A glycine, the amino acid with no side chain, sits within a helix of the BON domain-containing protein from Mycoplana dimorpha, leaving a low spot among larger neighbors. That helix and parts of the surrounding surface form the site for a 93-residue helical minibinder.

Target sequence: MNADMSPDRGVDHLGLVESVRCALAMSPDIELAGIEVEAQGNDIVLRGTCRSALGAATARRIAEEIAGPEHVHTVIIIARDDDR

Starting binder: SELERRFNEKAREAEKLIEEAGKISPELGRRFREMLERIKRGEASVESMRELFRELLPLVRGNDEAYRLKLRITRLLFEMVFIKPAILEEAAQ

Predicted structure:
Amino acid sequence: MNADMSPDRGVDHLGLVESVRCALAMSPDIELAGIEVEAQGNDIVLRGTCRSALGAATARRIAEEIAGPEHVHTVIIIARDDDR
Amino acid sequence: SELERRFNEKAREAEKLIEEAGKISPELGRRFREMLERIKRGEASVESMRELFRELLPLVRGNDEAYRLKLRITRLLFEMVFIKPAILEEAAQ
């Protein structure tokens, strides 16, 4: 539990979020640049849509390397194009 | 101050990781060292960090250890970029 959250610690969370955003934006998989990154306490929430489970897993793995696996939550929907 | 303590703690950790990165790629270590010093001087921005992150990608391509170090170092440097203005504002009071 992060009961010590104070306004001063919010500055650290901005840097954490920005580092994850940057890493996703610079991924060879350009789809990841569209994933939104939000702070939730000491945690990171990844939100968005990917065309494949591999893309979603890659985004999660990048965020976990930066923030720690216990601090990453994903709300990523796997959405494929029409099957034409 | 508490902000200065946190900043200095992150700087010490970044220096350790930058040294490790330099053993893998001297250029990677040099680029991170240069940015760390700019951050300490208050001369870095989020935009400059993004540009650095982009420019370093070729230096870590194909090396998973170097890529992970890059991610860990850039997190620390991004955090310091956000802390530094708050320290300077505190000192001005």

All structures and binding effects here are computed from modelled interfaces, and none is measured. Each candidate carries mutations in the binder and is compared with the parent sequence, the best design up to that point.

## Candidate 1: R6→E

R6, on the binder's first helix, forms a salt bridge with target D12. Reversing its charge is predicted to impair binding. E6 places one carboxylate near another, so an attraction probably becomes a repulsion.

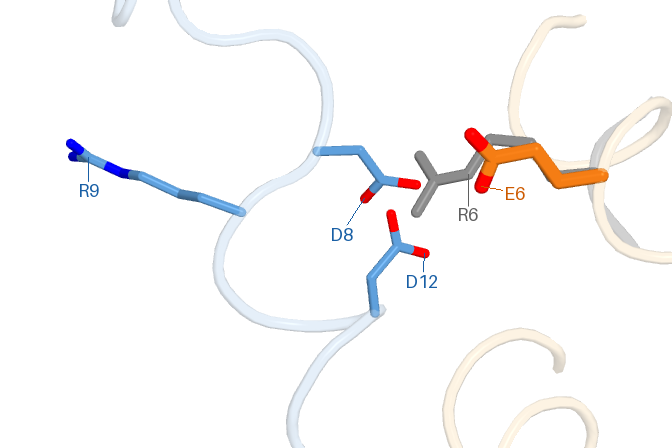
R6→E beside target D8, R9 and D12, with the old side chain in gray, the new one in orange and target residues in blue. Dashes in these pictures mark polar contacts in a single prediction; the text goes by what most predictions agree on, which may be fewer bonds.

## Candidate 2: R54→I

In the binder's third helix, R54 rests against target M26. Isoleucine here is predicted to be harmless, with no clear gain, and the parent stays. I54 also touches M26, and binder I83 picks up target D12. The methionine contact seems to need only nonpolar carbons, which both side chains supply.

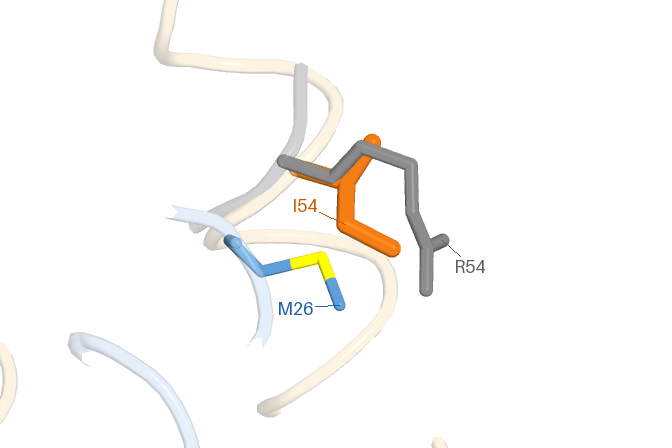
R54→I next to target M26.

## Candidate 3: R54→D/F78→I

This candidate changes R54, the neighbor of target M26, together with F78, whose ring lies on the fourth helix and covers target G15, E18, S19 and C22. The pair is predicted to weaken binding severely. No reliable bound arrangement emerges. Aspartate offers little nonpolar surface and isoleucine lacks a broad ring, but their effects cannot be separated.

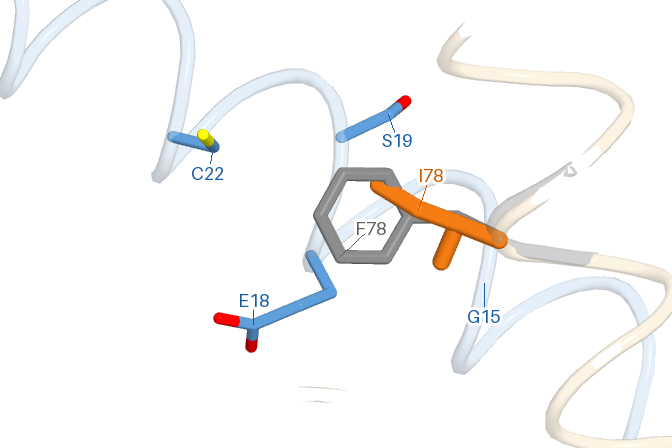
F78→I laid onto the parent's pose, with target G15, E18, S19 and C22.

## Candidate 4: F82→M

One helical turn beyond F78, binder F82 packs against target L14, G15 and E18. Methionine is predicted to be harmful. It reaches the same residues, so the identity of the contacts does not explain the loss. A flat, rigid ring may cover the glycine better than a flexible chain does.

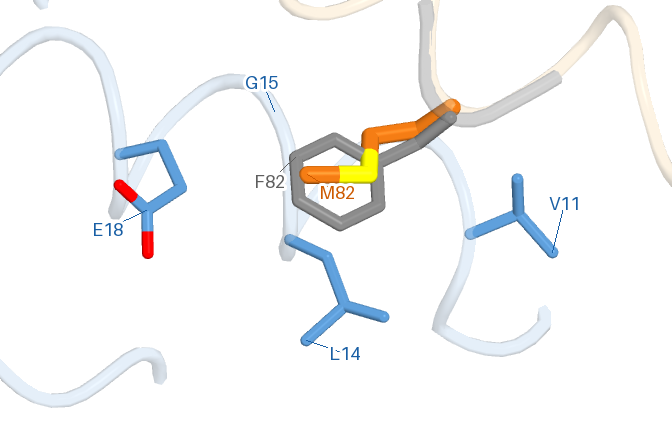
F82→M among target V11, L14, G15 and E18.

## Candidate 5: F53→M/E79→N

Binder F53 spans target C22, A23 and M26, while binder E79 lies against target G15. Together the mutations are predicted to impair binding. M53 keeps C22 and M26 but loses A23. N79 keeps G15, adds target D12 and hydrogen bonds to the backbone of target L16. The lost packing may outweigh the new bond, although either mutation could be responsible.

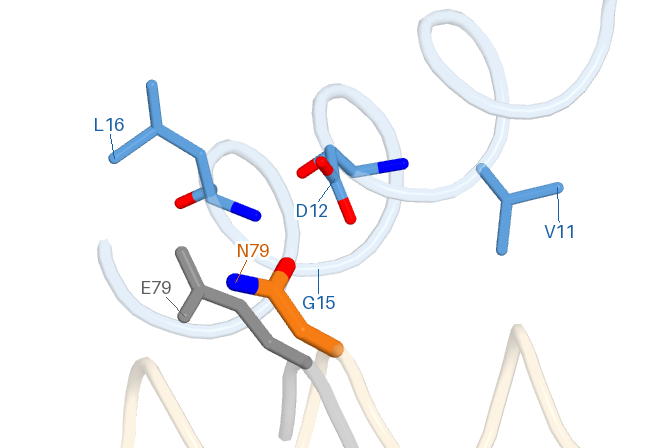
E79→N near target V11, D12, G15 and L16.

## Candidate 6: E79→Y

Here E79, the binder's glutamate beside target G15, changes alone. A tyrosine is predicted to be very harmful, and the model finds no convincing placement for the binder. Where a glycine lets helices approach closely, there may be too little room for another ring.

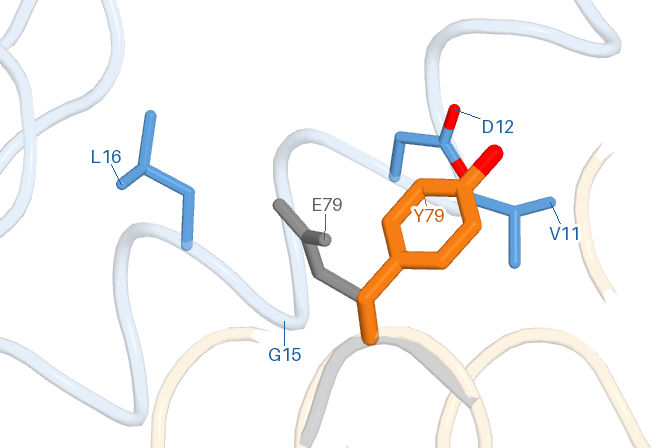
E79→Y superimposed on the parent's pose, with target V11, D12, G15 and L16.

## Candidate 7: F78→Y

This mutation adds a hydroxyl to the ring that covers target G15, E18, S19 and C22. It is predicted to weaken binding. Y78 retains those partners, but binder F53 loses target A23. The hydroxyl may crowd a snug patch or be partly buried without a hydrogen-bond partner.

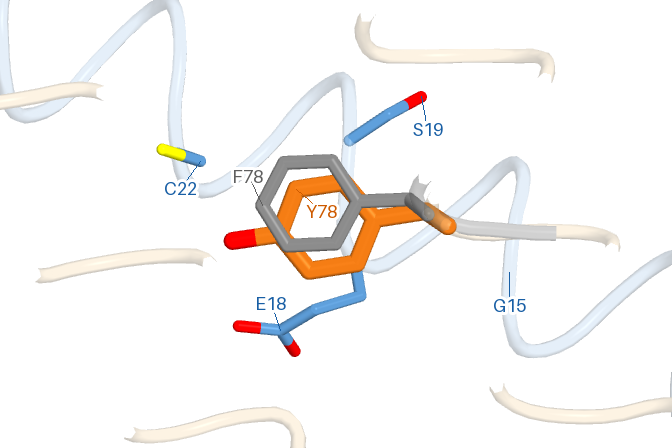
F78→Y against target G15, E18, S19 and C22.

## Candidate 8: E20→R/P85→R

Neither E20 in the binder's first helix nor P85 in its fourth makes steady contact with the target. The two arginines are predicted to improve binding, and this candidate becomes the parent sequence. R20 stays clear of the target and R85 only grazes target L14, so contacts explain little. Added positive charge may suit the acidic site, and removing a proline may steady the helix, but neither mutation is tested alone.

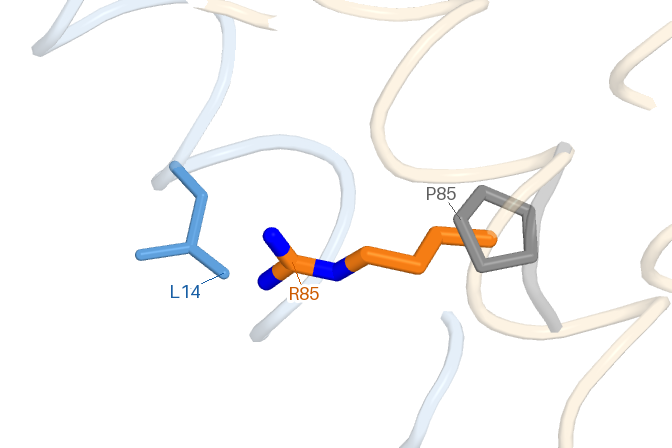
P85→R near target L14.

## Candidate 9: R50→Y

R50, on the third helix, forms a salt bridge with target E18 and leans on target C22. Tyrosine is predicted to strengthen binding and is carried forward. Y50 hydrogen bonds to E18 and packs against both E18 and C22. Binder L57 now meets target M26 and binder F82 gains contact with E18, although binder R6 loses a salt bridge to target D8. The ring probably improves packing while its hydroxyl preserves a polar link to the glutamate.

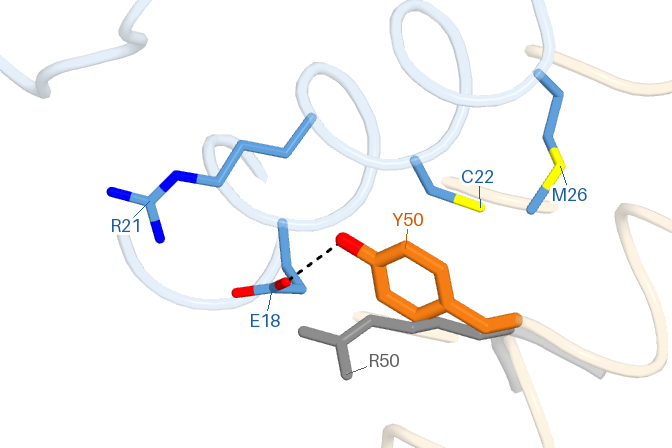
R50→Y with target E18, R21, C22 and M26.

## Candidate 10: F82→Q

The ring of F82 lies across target L14, G15 and E18. Replacing it with glutamine is predicted to impair binding greatly. Q82 touches target V11 and L14 but leaves G15 and E18, and binder L57 loses target M26. A new salt bridge from binder K10 to target D12 does not compensate. Taken with the methionine result, this suggests that both ring shape and nonpolar character matter.

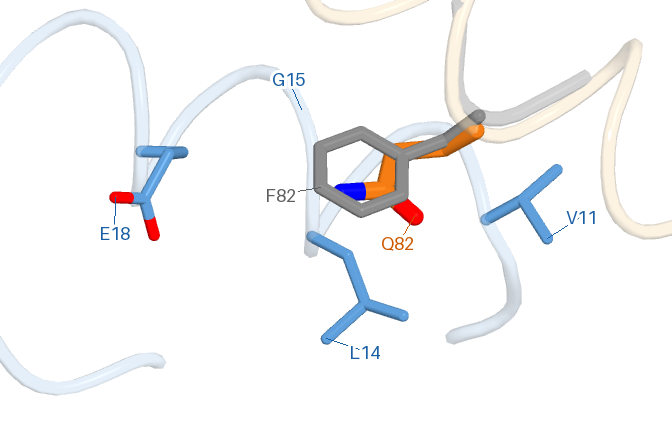
F82→Q beside target V11, L14, G15 and E18.

## Candidate 11: L3→Y

L3, near the binder's amino terminus, has no lasting contact with the target. Tyrosine is predicted to leave binding about the same and is not retained. Y3 does reach target V11, but this peripheral contact may be too exposed to contribute much.

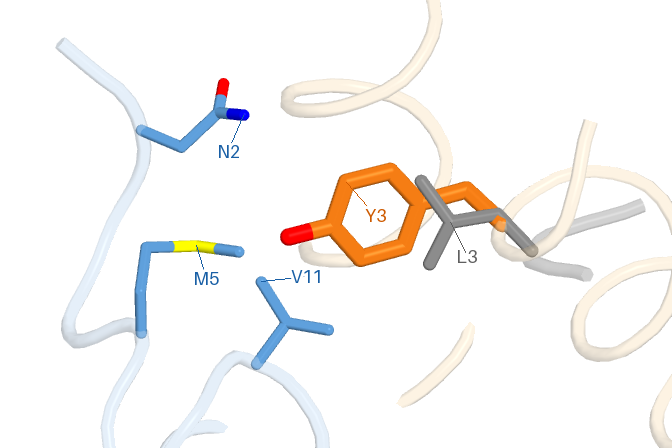
L3→Y near target N2, M5 and V11.

## Candidate 12: Y50→N

The parent's Y50 hydrogen bonds to target E18 and packs on E18 and C22. Asparagine is predicted to weaken binding sharply. N50 merely brushes target C22 and M26, the E18 interactions vanish, and binder L57 parts from M26. Asparagine can donate hydrogen bonds, but it apparently lacks the reach of arginine or tyrosine.

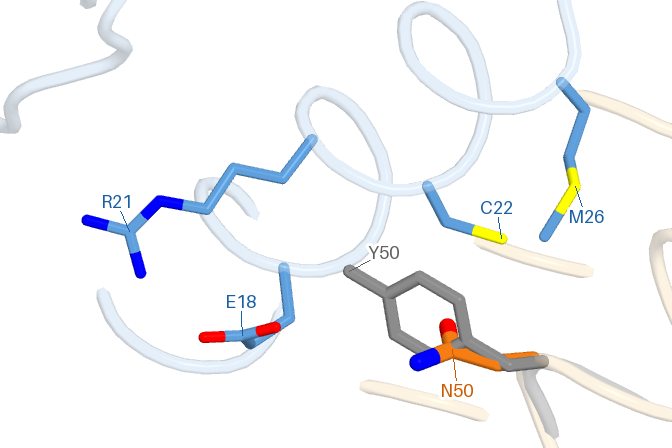
Y50→N with target E18, R21, C22 and M26.

## Candidate 13: R75→W

R75, on the fourth helix, packs against target L16 and I66 and hydrogen bonds to the I66 backbone. Tryptophan is predicted to be harmful. W75 keeps only L16. Binder R68 also loses target E65, which instead accepts a hydrogen bond from binder Y67. A rigid ring probably cannot copy the way arginine lays its carbons along a surface while extending a polar tip to the backbone.

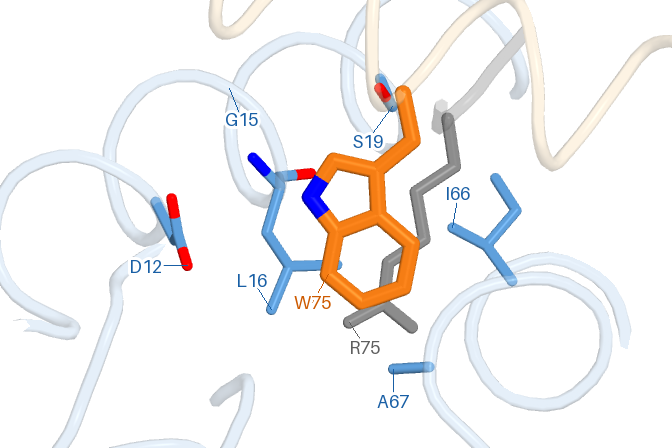
R75→W among target D12, G15, L16, S19, I66 and A67.

## Candidate 14: E2→Q/E79→I

Binder E2 has no steady partner on the target, and binder E79 touches target G15. The combination is predicted to impair binding severely. Q2 remains free, while I79 trades G15 for target D12 and L16, and the binder shifts. Its V46 and Y50 leave target E18, gaining target C22 and I66 respectively, and its K10 pairs with D12. Branched isoleucine may fit the close approach poorly, though a contribution from Q2 cannot be excluded.

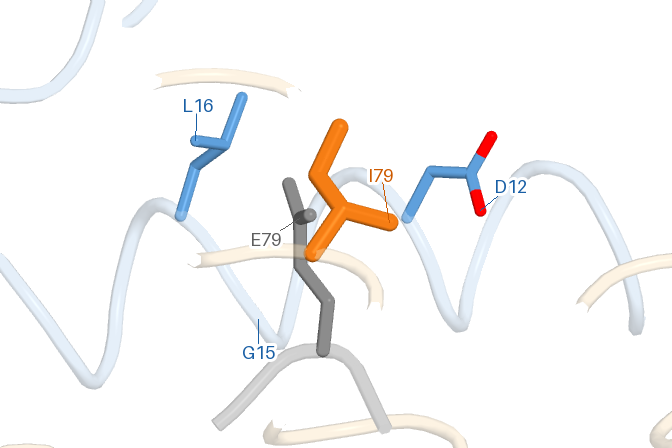
E79→I beside target D12, G15 and L16.

## Candidate 15: R68→N/F78→Y

Binder R68 rests on target E65, and binder F78 covers target G15, E18, S19 and C22. These mutations are predicted to be very harmful together, yielding no dependable model of the complex. Y78 alone was already unfavorable in an earlier parent. Shortening R68 and removing its charge near a glutamate may compound that cost.

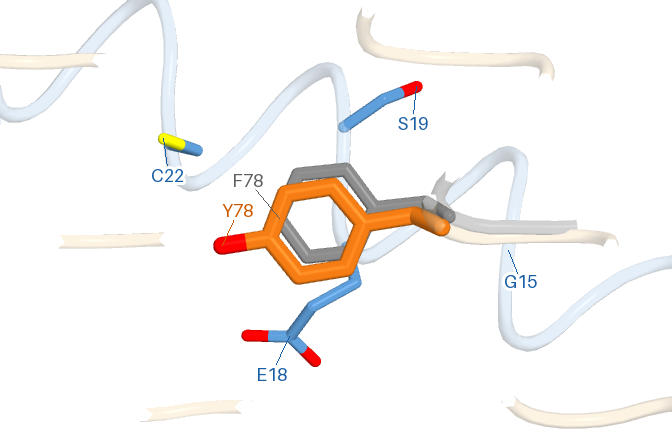
F78→Y overlaid on the parent's pose, with target G15, E18, S19 and C22.

## Candidate 16: K70→M

K70 lies on the fourth helix and makes no consistent contact with the target. Methionine is predicted to be helpful, giving a new parent sequence. M70 is also out of contact, but the binder's first helix engages target D8: R6 forms a salt bridge, L3 packs against it, and E2 brings a like charge close. The benefit seems indirect, perhaps arising from packing within the binder.

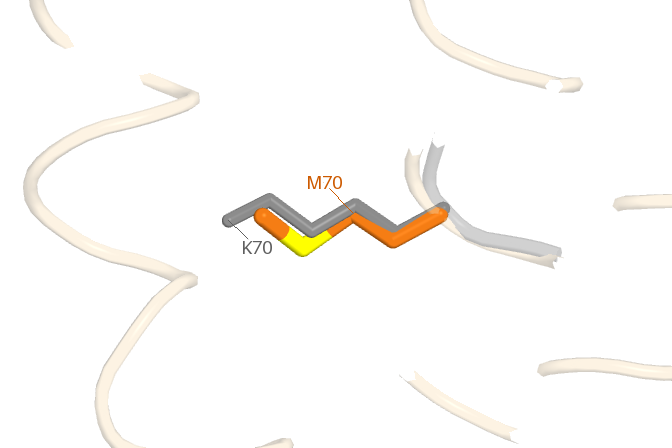
K70→M, with no target residue close enough to be drawn.

## Candidate 17: F53→L/R75→L

Binder F53 covers target C22, A23 and M26, while binder R75 touches target L16 and I66 and bonds to the latter's backbone. The two leucines are predicted to weaken binding greatly. L53 retains only C22. L75 packs on target L16, S19 and I66 but cannot make the hydrogen bond. Binder Y50 loses M26 and gains a bond to the C22 backbone. Lost ring coverage and the lost polar anchor may both contribute.

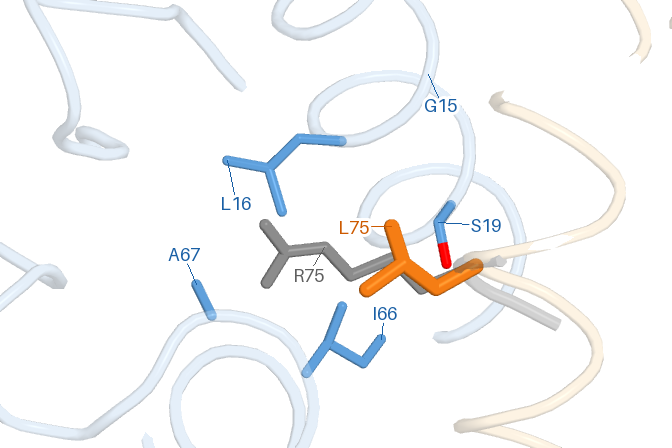
R75→L with target G15, L16, S19, I66 and A67.

## Candidate 18: A86→Y

A86, late in the fourth helix, just brushes target V11. Tyrosine is predicted to be neutral, so the parent stands. Y86 packs against target P7 and V11, but as at binder position 3, extra contact along this rim appears to add little.

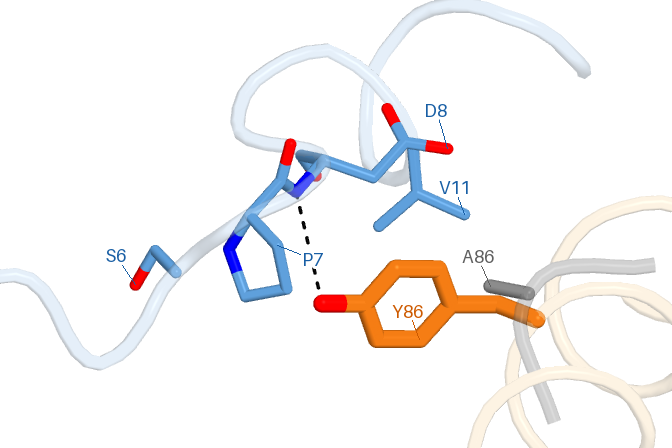
A86→Y near target S6, P7, D8 and V11.

## What the target favors

The best design is candidate 16, which carries E20→R/R50→Y/K70→M/P85→R. Its interface is modelled with confidence, and it is predicted to bind far better than the starting design.

Final binder: SELERRFNEKAREAEKLIERAGKISPELGRRFREMLERIKRGEASVESMYELFRELLPLVRGNDEAYRLMLRITRLLFEMVFIKRAILEEAAQ

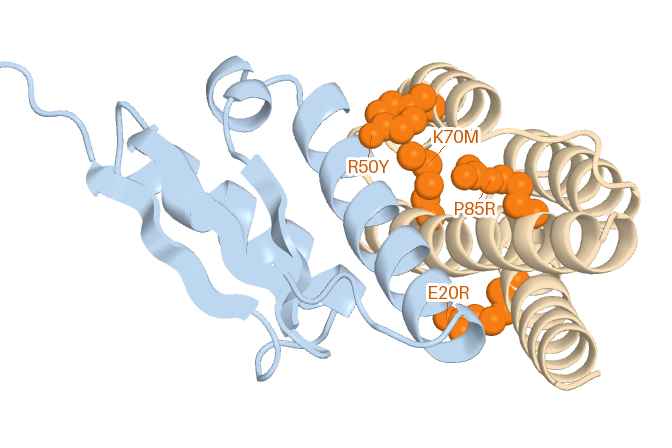
The final complex, with the target in pale blue, the binder in pale orange and side chains that differ from the start as orange spheres.

The predictions favor aromatic coverage of the target helix running from L14 to M26. Phenylalanine is preferred at binder positions 78 and 82, around target G15, and probably at 53, although that position changes only in pairs. Binder position 50 does best with tyrosine, which combines packing on target C22 with a hydrogen bond to target E18. Beside target M26, binder position 54 accepts either arginine or isoleucine.

Around this core, the predictions favor arginine at binder position 6, facing target D8 and D12, and at 75, reaching the backbone of target I66. Binder R68 and E79 are worth keeping, since no candidate that replaces them fares well. R20 and R85 as a pair, and M70 alone, are predicted to help with little or no direct contact.

The changes to avoid are a negative charge facing target D12, a bulky ring at binder position 75 or 79, a hydroxyl on binder F78, and short or flexible replacements for the central rings. Larger side chains near target V11 add contact without a predicted gain.